Q: The target is a bacterial putative pre-16S rRNA nuclease: MPIKVIKTGTEDKRQGCPKKGRIMGLDMGSKTIGVAISNDAQSIATPLITIKRSKFDSDMLSLCEVVWDFGIKSYLFGFPINMDGSHGPRCDATRSFADQMIQYSKAHDDVFGKDPWIGLWDERLSTQAVDTFVDSRVDMPKMARKGAKESGLTDKLAAQFILQGFLDSINA

The starting minibinder is: DDEFLSEEEMELIANILSVIEYYAIRGRRLTDSEISEYVRMKKEQLGAFSEDEIRRWFLRLLREFQ

Folding the sequences together gives this model.
Amino acid sequence: MPIKVIKTGTEDKRQGCPKKGRIMGLDMGSKTIGVAISNDAQSIATPLITIKRSKFDSDMLSLCEVVWDFGIKSYLFGFPINMDGSHGPRCDATRSFADQMIQYSKAHDDVFGKDPWIGLWDERLSTQAVDTFVDSRVDMPKMARKGAKESGLTDKLAAQFILQGFLDSINA
Amino acid sequence: DDEFLSEEEMELIANILSVIEYYAIRGRRLTDSEISEYVRMKKEQLGAFSEDEIRRWFLRLLREFQ
Repeated sequence: MPIKVIKTGTEDKRQGCPKKGRIMGLDMGSKTIGVAISNDAQSIATPLITIKRSKFDSDMLSLCEVVWDFGIKSYLFGFPINMDGSHGPRCDATRSFADQMIQYSKAHDDVFGKDPWIGLWDERLSTQAVDTFVDSRVDMPKMARKGAKESGLTDKLAAQFILQGFLDSINA
Repeated sequence: DDEFLSEEEMELIANILSVIEYYAIRGRRLTDSEISEYVRMKKEQLGAFSEDEIRRWFLRLLREFQ
């Protein structure tokens, strides 16, 4: 059964996400994975790292370090639905990765926990906001903006915006 | 203020501005509790800075952003 896309406006905004514990937000790109994490109370998200993608097993090894260090049991993928509501190749790739992650976690439950929660979050508003922020930030110190672009900060900022959008929804 | 920032400082500043900008775009105020949670999280992630240093950067940038 495929992982469901989280819909806003339902009574169960969490869709089974545990009420405590850090949540990892993931922005799946073709060459990178942007990673953000929440606090235990699930009130604030912060950008963490950008992983340079390779093969799935290598990507998972990089994620395992974060998962172990922070005790992550819940994972939120940005789900890049087209503005018309259709699911394009990016949605297919994201769902494919999430499905593979489920299978991987069954073989590595000492790291990922017995029954990790995985959700897909509609990116349509979050991704646009991050692009606008990076490209049009006028008050940001020039050196910090340059460093942000050179460090792959855009990808982990996108992950933070995705995760914070979910956190705001469940705490509303 | 024409200062040379370390690579670590540039990343911290960009991270802080990202959080501040998110709240500004959404029209949502950052609370003192949220700032404290962010500072604690960044201290855990960035060993180069104390909580006091991260908090000072956060408050400075929050003031300048407004």

A: None of these binders has been made or tested, so every structure and effect on binding is a prediction.

Q: The first round is E11D/L17I/Y22L, in binder helix 1. E11 forms a salt bridge with target K156, L17 touches target M140, and Y22 lies against target F161, Q164 and D168, hydrogen-bonding to the last. Does this raise, lower or preserve binding?

A: It lowers predicted binding, so the start remains the incumbent. No reliable complex emerges. A shorter acid or the missing ring could be responsible, but the changes cannot be separated.

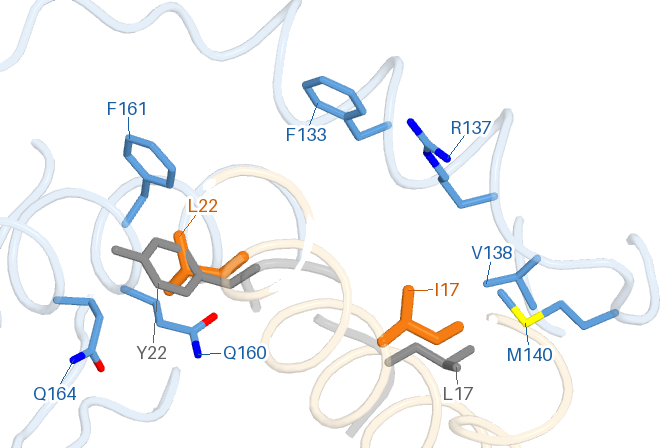
Y22L and L17I are shown near target M140, F161 and Q164, with old side chains gray, new ones orange and target residues blue. Here and below, any dashes link polar atoms that lie close in one sampled model; only those that persist from model to model count as bonds in the text.

Q: In helix 1, E21 rests against target F133. Does E21I bind worse?

A: No, it is predicted to bind far better and becomes the incumbent. I21 touches both F133 and L157 on the target. A branched hydrocarbon probably suits these nonpolar neighbours better than a carboxylate, which is costly to withdraw from water.

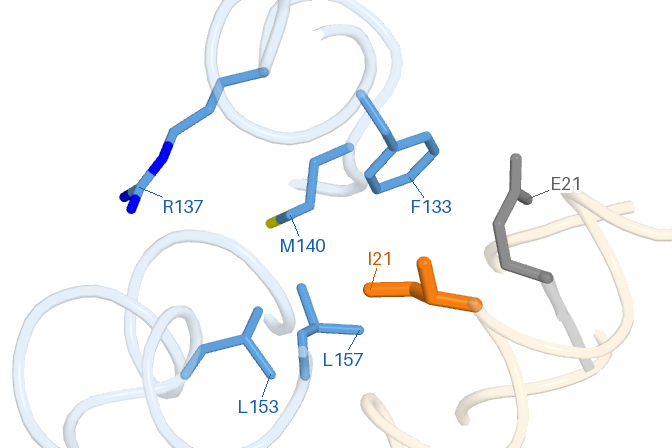
E21I is shown with target F133 and L157.

Q: S18, also in helix 1, sits among target P47, K156, L157 and Q160. Does S18G improve on the incumbent?

A: No, predicted binding declines. G18 only grazes target L157, Q160 and F161, and binder E11 loses its salt bridge. Glycine probably leaves a gap and may loosen the helix.

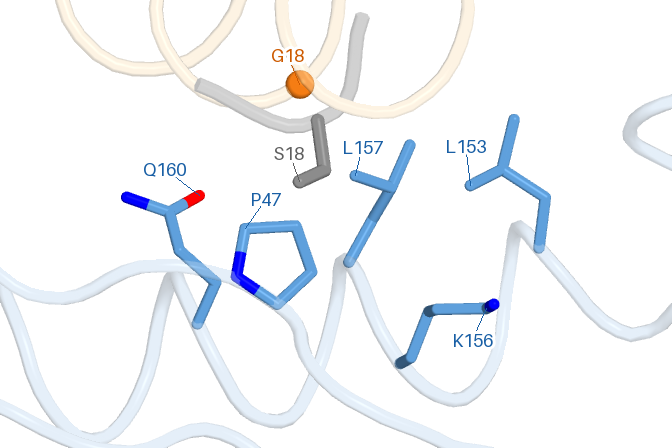
S18G is shown with target P47, K156, L157 and Q160.

Q: A14 in helix 1 touches target K156, and Y38 in helix 2 covers target I44 and T46. Is A14E/Y38V favourable?

A: Yes, the prediction is favourable, and both changes are carried forward. E14 hydrogen-bonds to target S151, touches L153 and forms a salt bridge with K156, which binder E11 gives up. V38 keeps the contact with target T46. The acid may be well placed beside the lysine, though neither change is isolated.

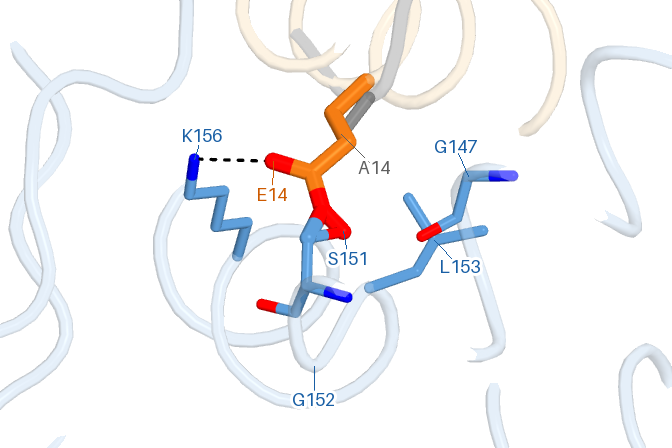
A14E is shown with target S151, L153 and K156.

Q: E37 in helix 2 hydrogen-bonds to target N39 and leans on target I44. True or false: E37H changes binding very little.

A: False; predicted binding deteriorates sharply, with no dependable placement of the binder. Histidine's rigid ring may be unable to reproduce glutamate's hydrogen bond to this target loop.

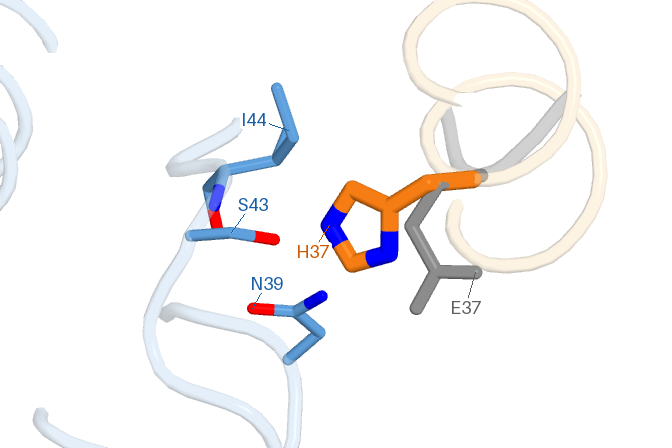
E37H is laid onto the incumbent's pose beside target N39 and I44.

Q: Consider E11R/R28Y/R40Q. E11 now just brushes target L48 and K156, R28 in a loop pairs with target D168, and R40 in helix 2 lies near the like-charged target R22. Does binding rise, fall or hold?

A: It falls steeply in the prediction, and the complex is too uncertain to read. Placing a positive charge near target K156 and removing the partner of D168 could outweigh any relief from repulsion, but the cause is unresolved.

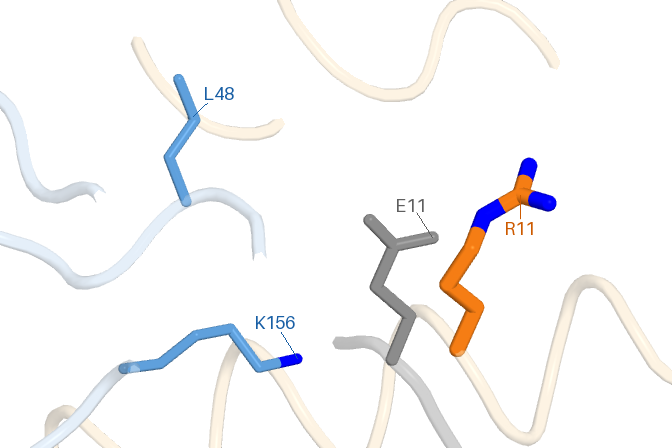
E11R is shown with target L48 and K156.

Q: Y22 still contacts target F161, Q164 and D168, and W57 in helix 3 touches target M143. Does Y22Q/W57F bind worse?

A: Yes, far worse, as modelled. Q22 touches target Q160 and F161 but loses Q164 and the hydrogen bond to D168, while F57 has no lasting target contact. Both smaller side chains cover less of the target, and either could explain the drop.

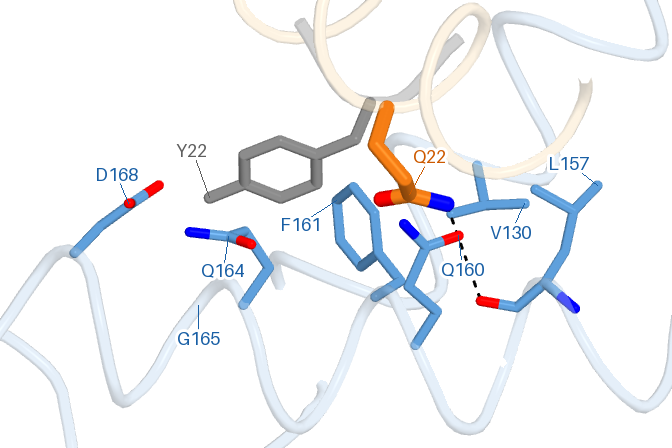
Y22Q is shown with target Q160, F161, Q164 and D168.

Q: N15 in helix 1 rests on target P47. Does N15R improve binding?

A: No, predicted binding declines greatly. R15 keeps P47 and also reaches target L48, hydrogen-bonding to its backbone, so the contacts do not explain the loss. A bulky positive group near target K156 is one possible cost.

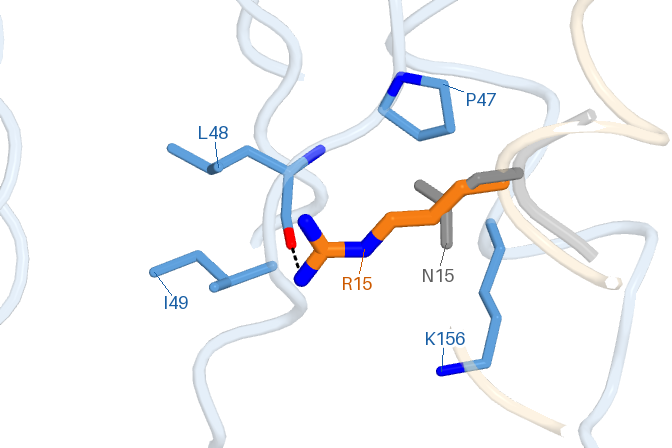
N15R is shown with target P47, L48 and K156.

Q: E3, in the binder's opening loop, skims target K146. S18 now hydrogen-bonds to target Q160 beside P47 and L157, and E37 holds target N39 and I44. Is E3V/S18H/E37F favourable?

A: No, it is predicted to be very unfavourable, and the binder shifts. V3 makes no steady contact, and H18 touches target L153 and L157 but loses P47 and Q160. F37 spreads over target I37, S38, N39, I44 and T46 without the hydrogen bond. The new rings may be too bulky for the original fit.

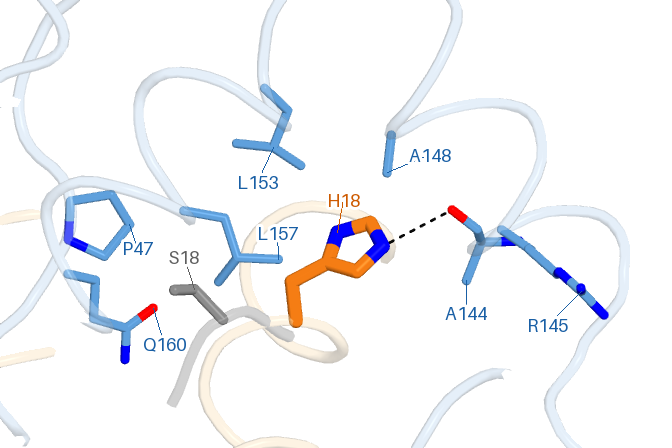
S18H is shown with target P47, L153, L157 and Q160.

Q: True or false: E3D, shortening that same acid at the fringe of target K146, changes binding very little.

A: True, by prediction, and the incumbent stays. D3 has no persistent target contact, and there was probably little to lose.

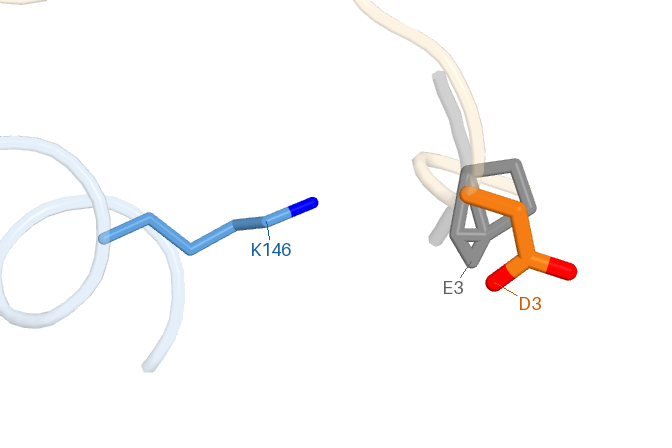
E3D is shown with target K146.

Q: Consider S18V, replacing the serine that touches target P47 and L157 and hydrogen-bonds to Q160. What happens to binding?

A: Predicted binding rises, making this the incumbent. V18 nestles among target P47, K156, L157 and Q160. The gain comes despite losing that hydrogen bond and the salt bridge from binder R28 to target D168. Alongside the glycine and histidine variants, this suggests a space best filled by a compact nonpolar side chain.

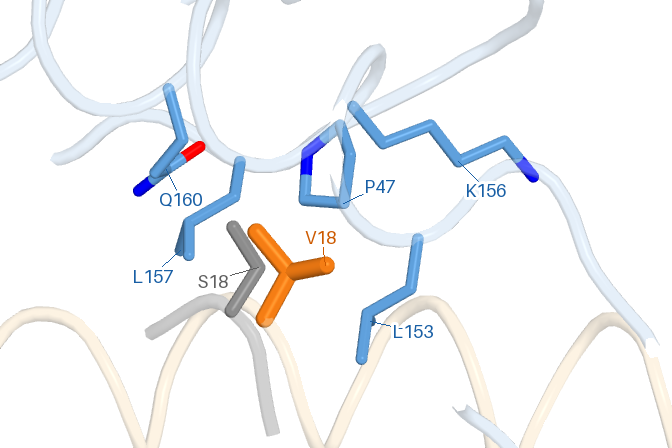
S18V is shown with target P47, K156, L157 and Q160.

Q: L17 in helix 1 now lies against target A144. Does L17I on its own bind worse?

A: No, about equally in the prediction, and it is not adopted here. I17 keeps the A144 contact, so the site seems to accept either branching pattern.

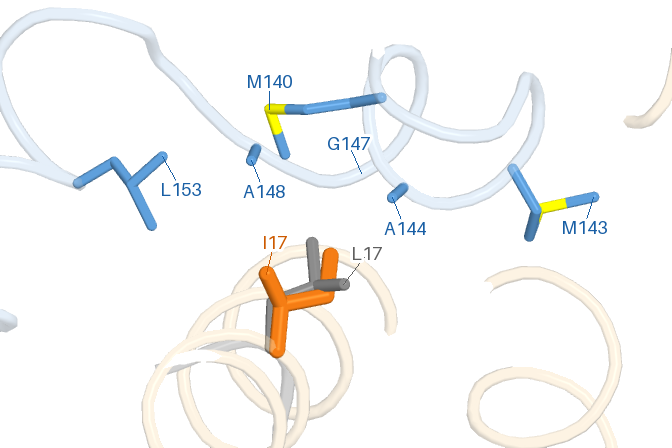
L17I is shown with target M143, A144 and L153.

Q: I13 in helix 1 contacts target M143. Does I13V improve binding?

A: No, predicted binding is on a par, so I13 stays. V13 hardly reaches the methionine, suggesting that this contact contributes little.

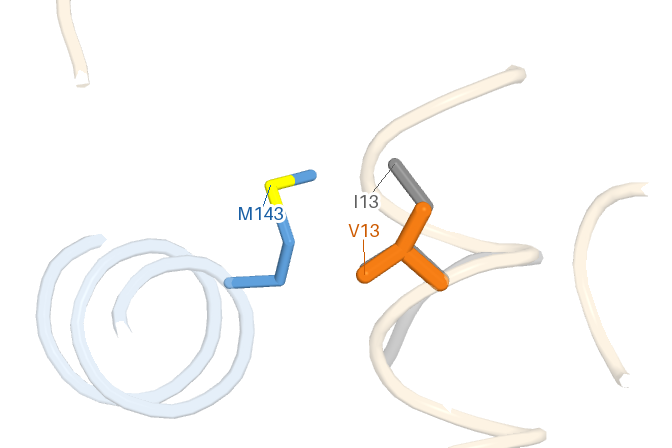
I13V is shown with target M143.

Q: R26 in helix 1 leans on target F161. K42 in helix 2 touches target T46 and hydrogen-bonds to the P47 backbone, and F65 in helix 3 meets target P141. Is R26N/K42R/F65Y favourable?

A: No, it is strongly unfavourable as computed, and no convincing complex forms. Asparagine has less reach, and arginine may not fit lysine's place, but no single change can be blamed.

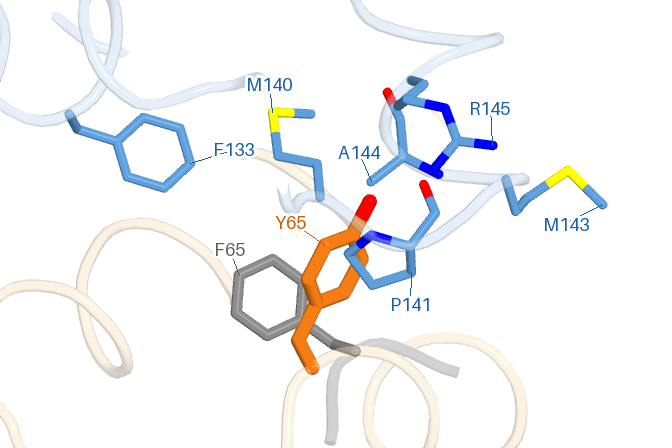
F65Y is laid onto the incumbent's pose near target P141 and A144.

Q: E14 hydrogen-bonds to target S151 and the L153 backbone and pairs with K156. In helix 3, L61 touches target M143 and F65 touches P141. True or false: E14D/L61V/F65N changes binding very little.

A: True, in the prediction, and the incumbent stands. D14 trades those polar links for contact with target A148, while V61 and N65 only graze their partners. The contacts do not explain this tolerance, which cautions against treating E14's salt bridge as essential.

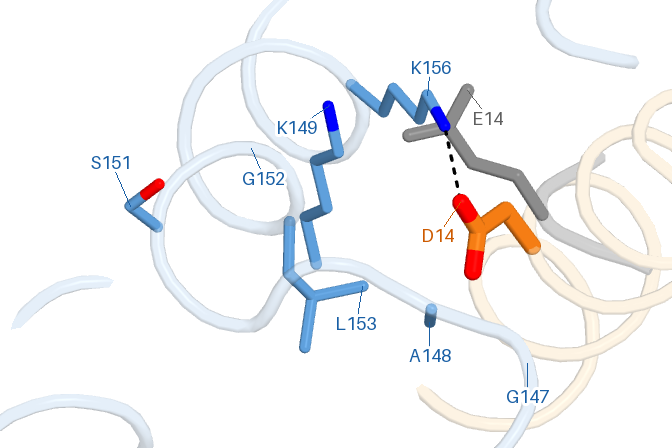
E14D is shown with target A148, S151, L153 and K156.

Q: Consider L17I/E34I/L46F. L17 touches target A144, E34 in helix 2 rests on target I44, and L46, in a binder loop, has no regular target contact. Does this raise, lower or preserve binding?

A: It raises predicted binding, and all three are kept. I17 and I34 retain the same partners, and F46 still makes no steady contact. Binder N15 gains a hydrogen bond to the target L48 backbone and R28 regains target D168, though Y22 loses its hydrogen bond there. Since L17I alone is neutral, the gain probably needs one or both of the others. Replacing an acid with a hydrocarbon against target I44 is a plausible source.

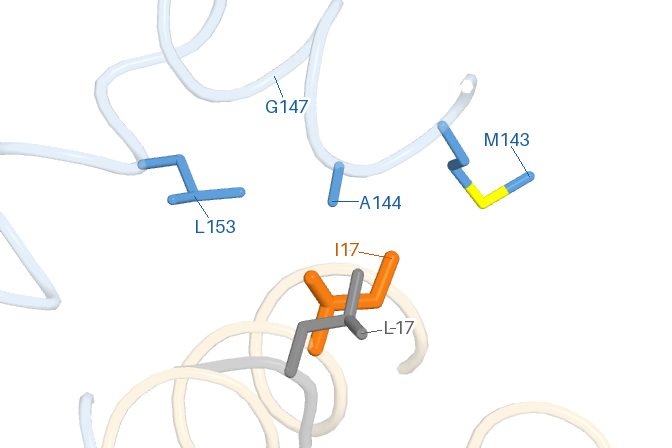
L17I is shown with target M143, A144, G147 and L153.

Q: Which design is best overall?

A: That last one, carrying A14E/L17I/S18V/E21I/E34I/Y38V/L46F. It is predicted to bind far better than the start, with a confidently modelled interface.

Its sequence is: DDEFLSEEEMELIENIIVVIIYYAIRGRRLTDSIISEVVRMKKEQFGAFSEDEIRRWFLRLLREFQ

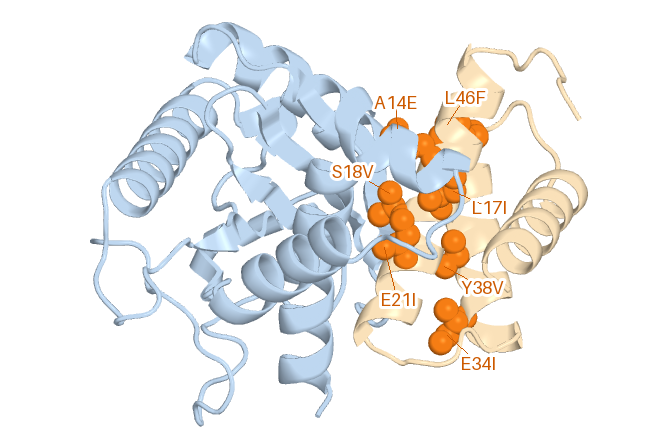
The whole final complex is shown with the target pale blue, the binder pale orange and side chains that differ from the start as orange spheres.

Q: What does this target want from a binder?

A: The predictions favour a nonpolar face on binder helix 1. The clearest evidence is for isoleucine at 21, against target F133 and L157, and compact valine at 18, between target P47 and L157. Binder Y22 and I25 extend this face over target F161, and both variants replacing the tyrosine fare worse, though with other changes present.

On helix 2, the best design sets I34, V38 and M41 against the target's surface around I44 and T46. Polar groups complete the fit: binder E37 with target N39, K42 with the target P47 backbone, and N15 with the target L48 backbone. Binder E14, R28 and E44 pair with target K156, D168 and R22, although their individual value is unproven.

Binder positions 3, 13 and 17 tolerate conservative changes, and 61 and 65 appear forgiving. The predictions argue against an acid at 21, glycine at 18, arginine at 15 and histidine at 37, and less directly against bulky rings at 18 or 37.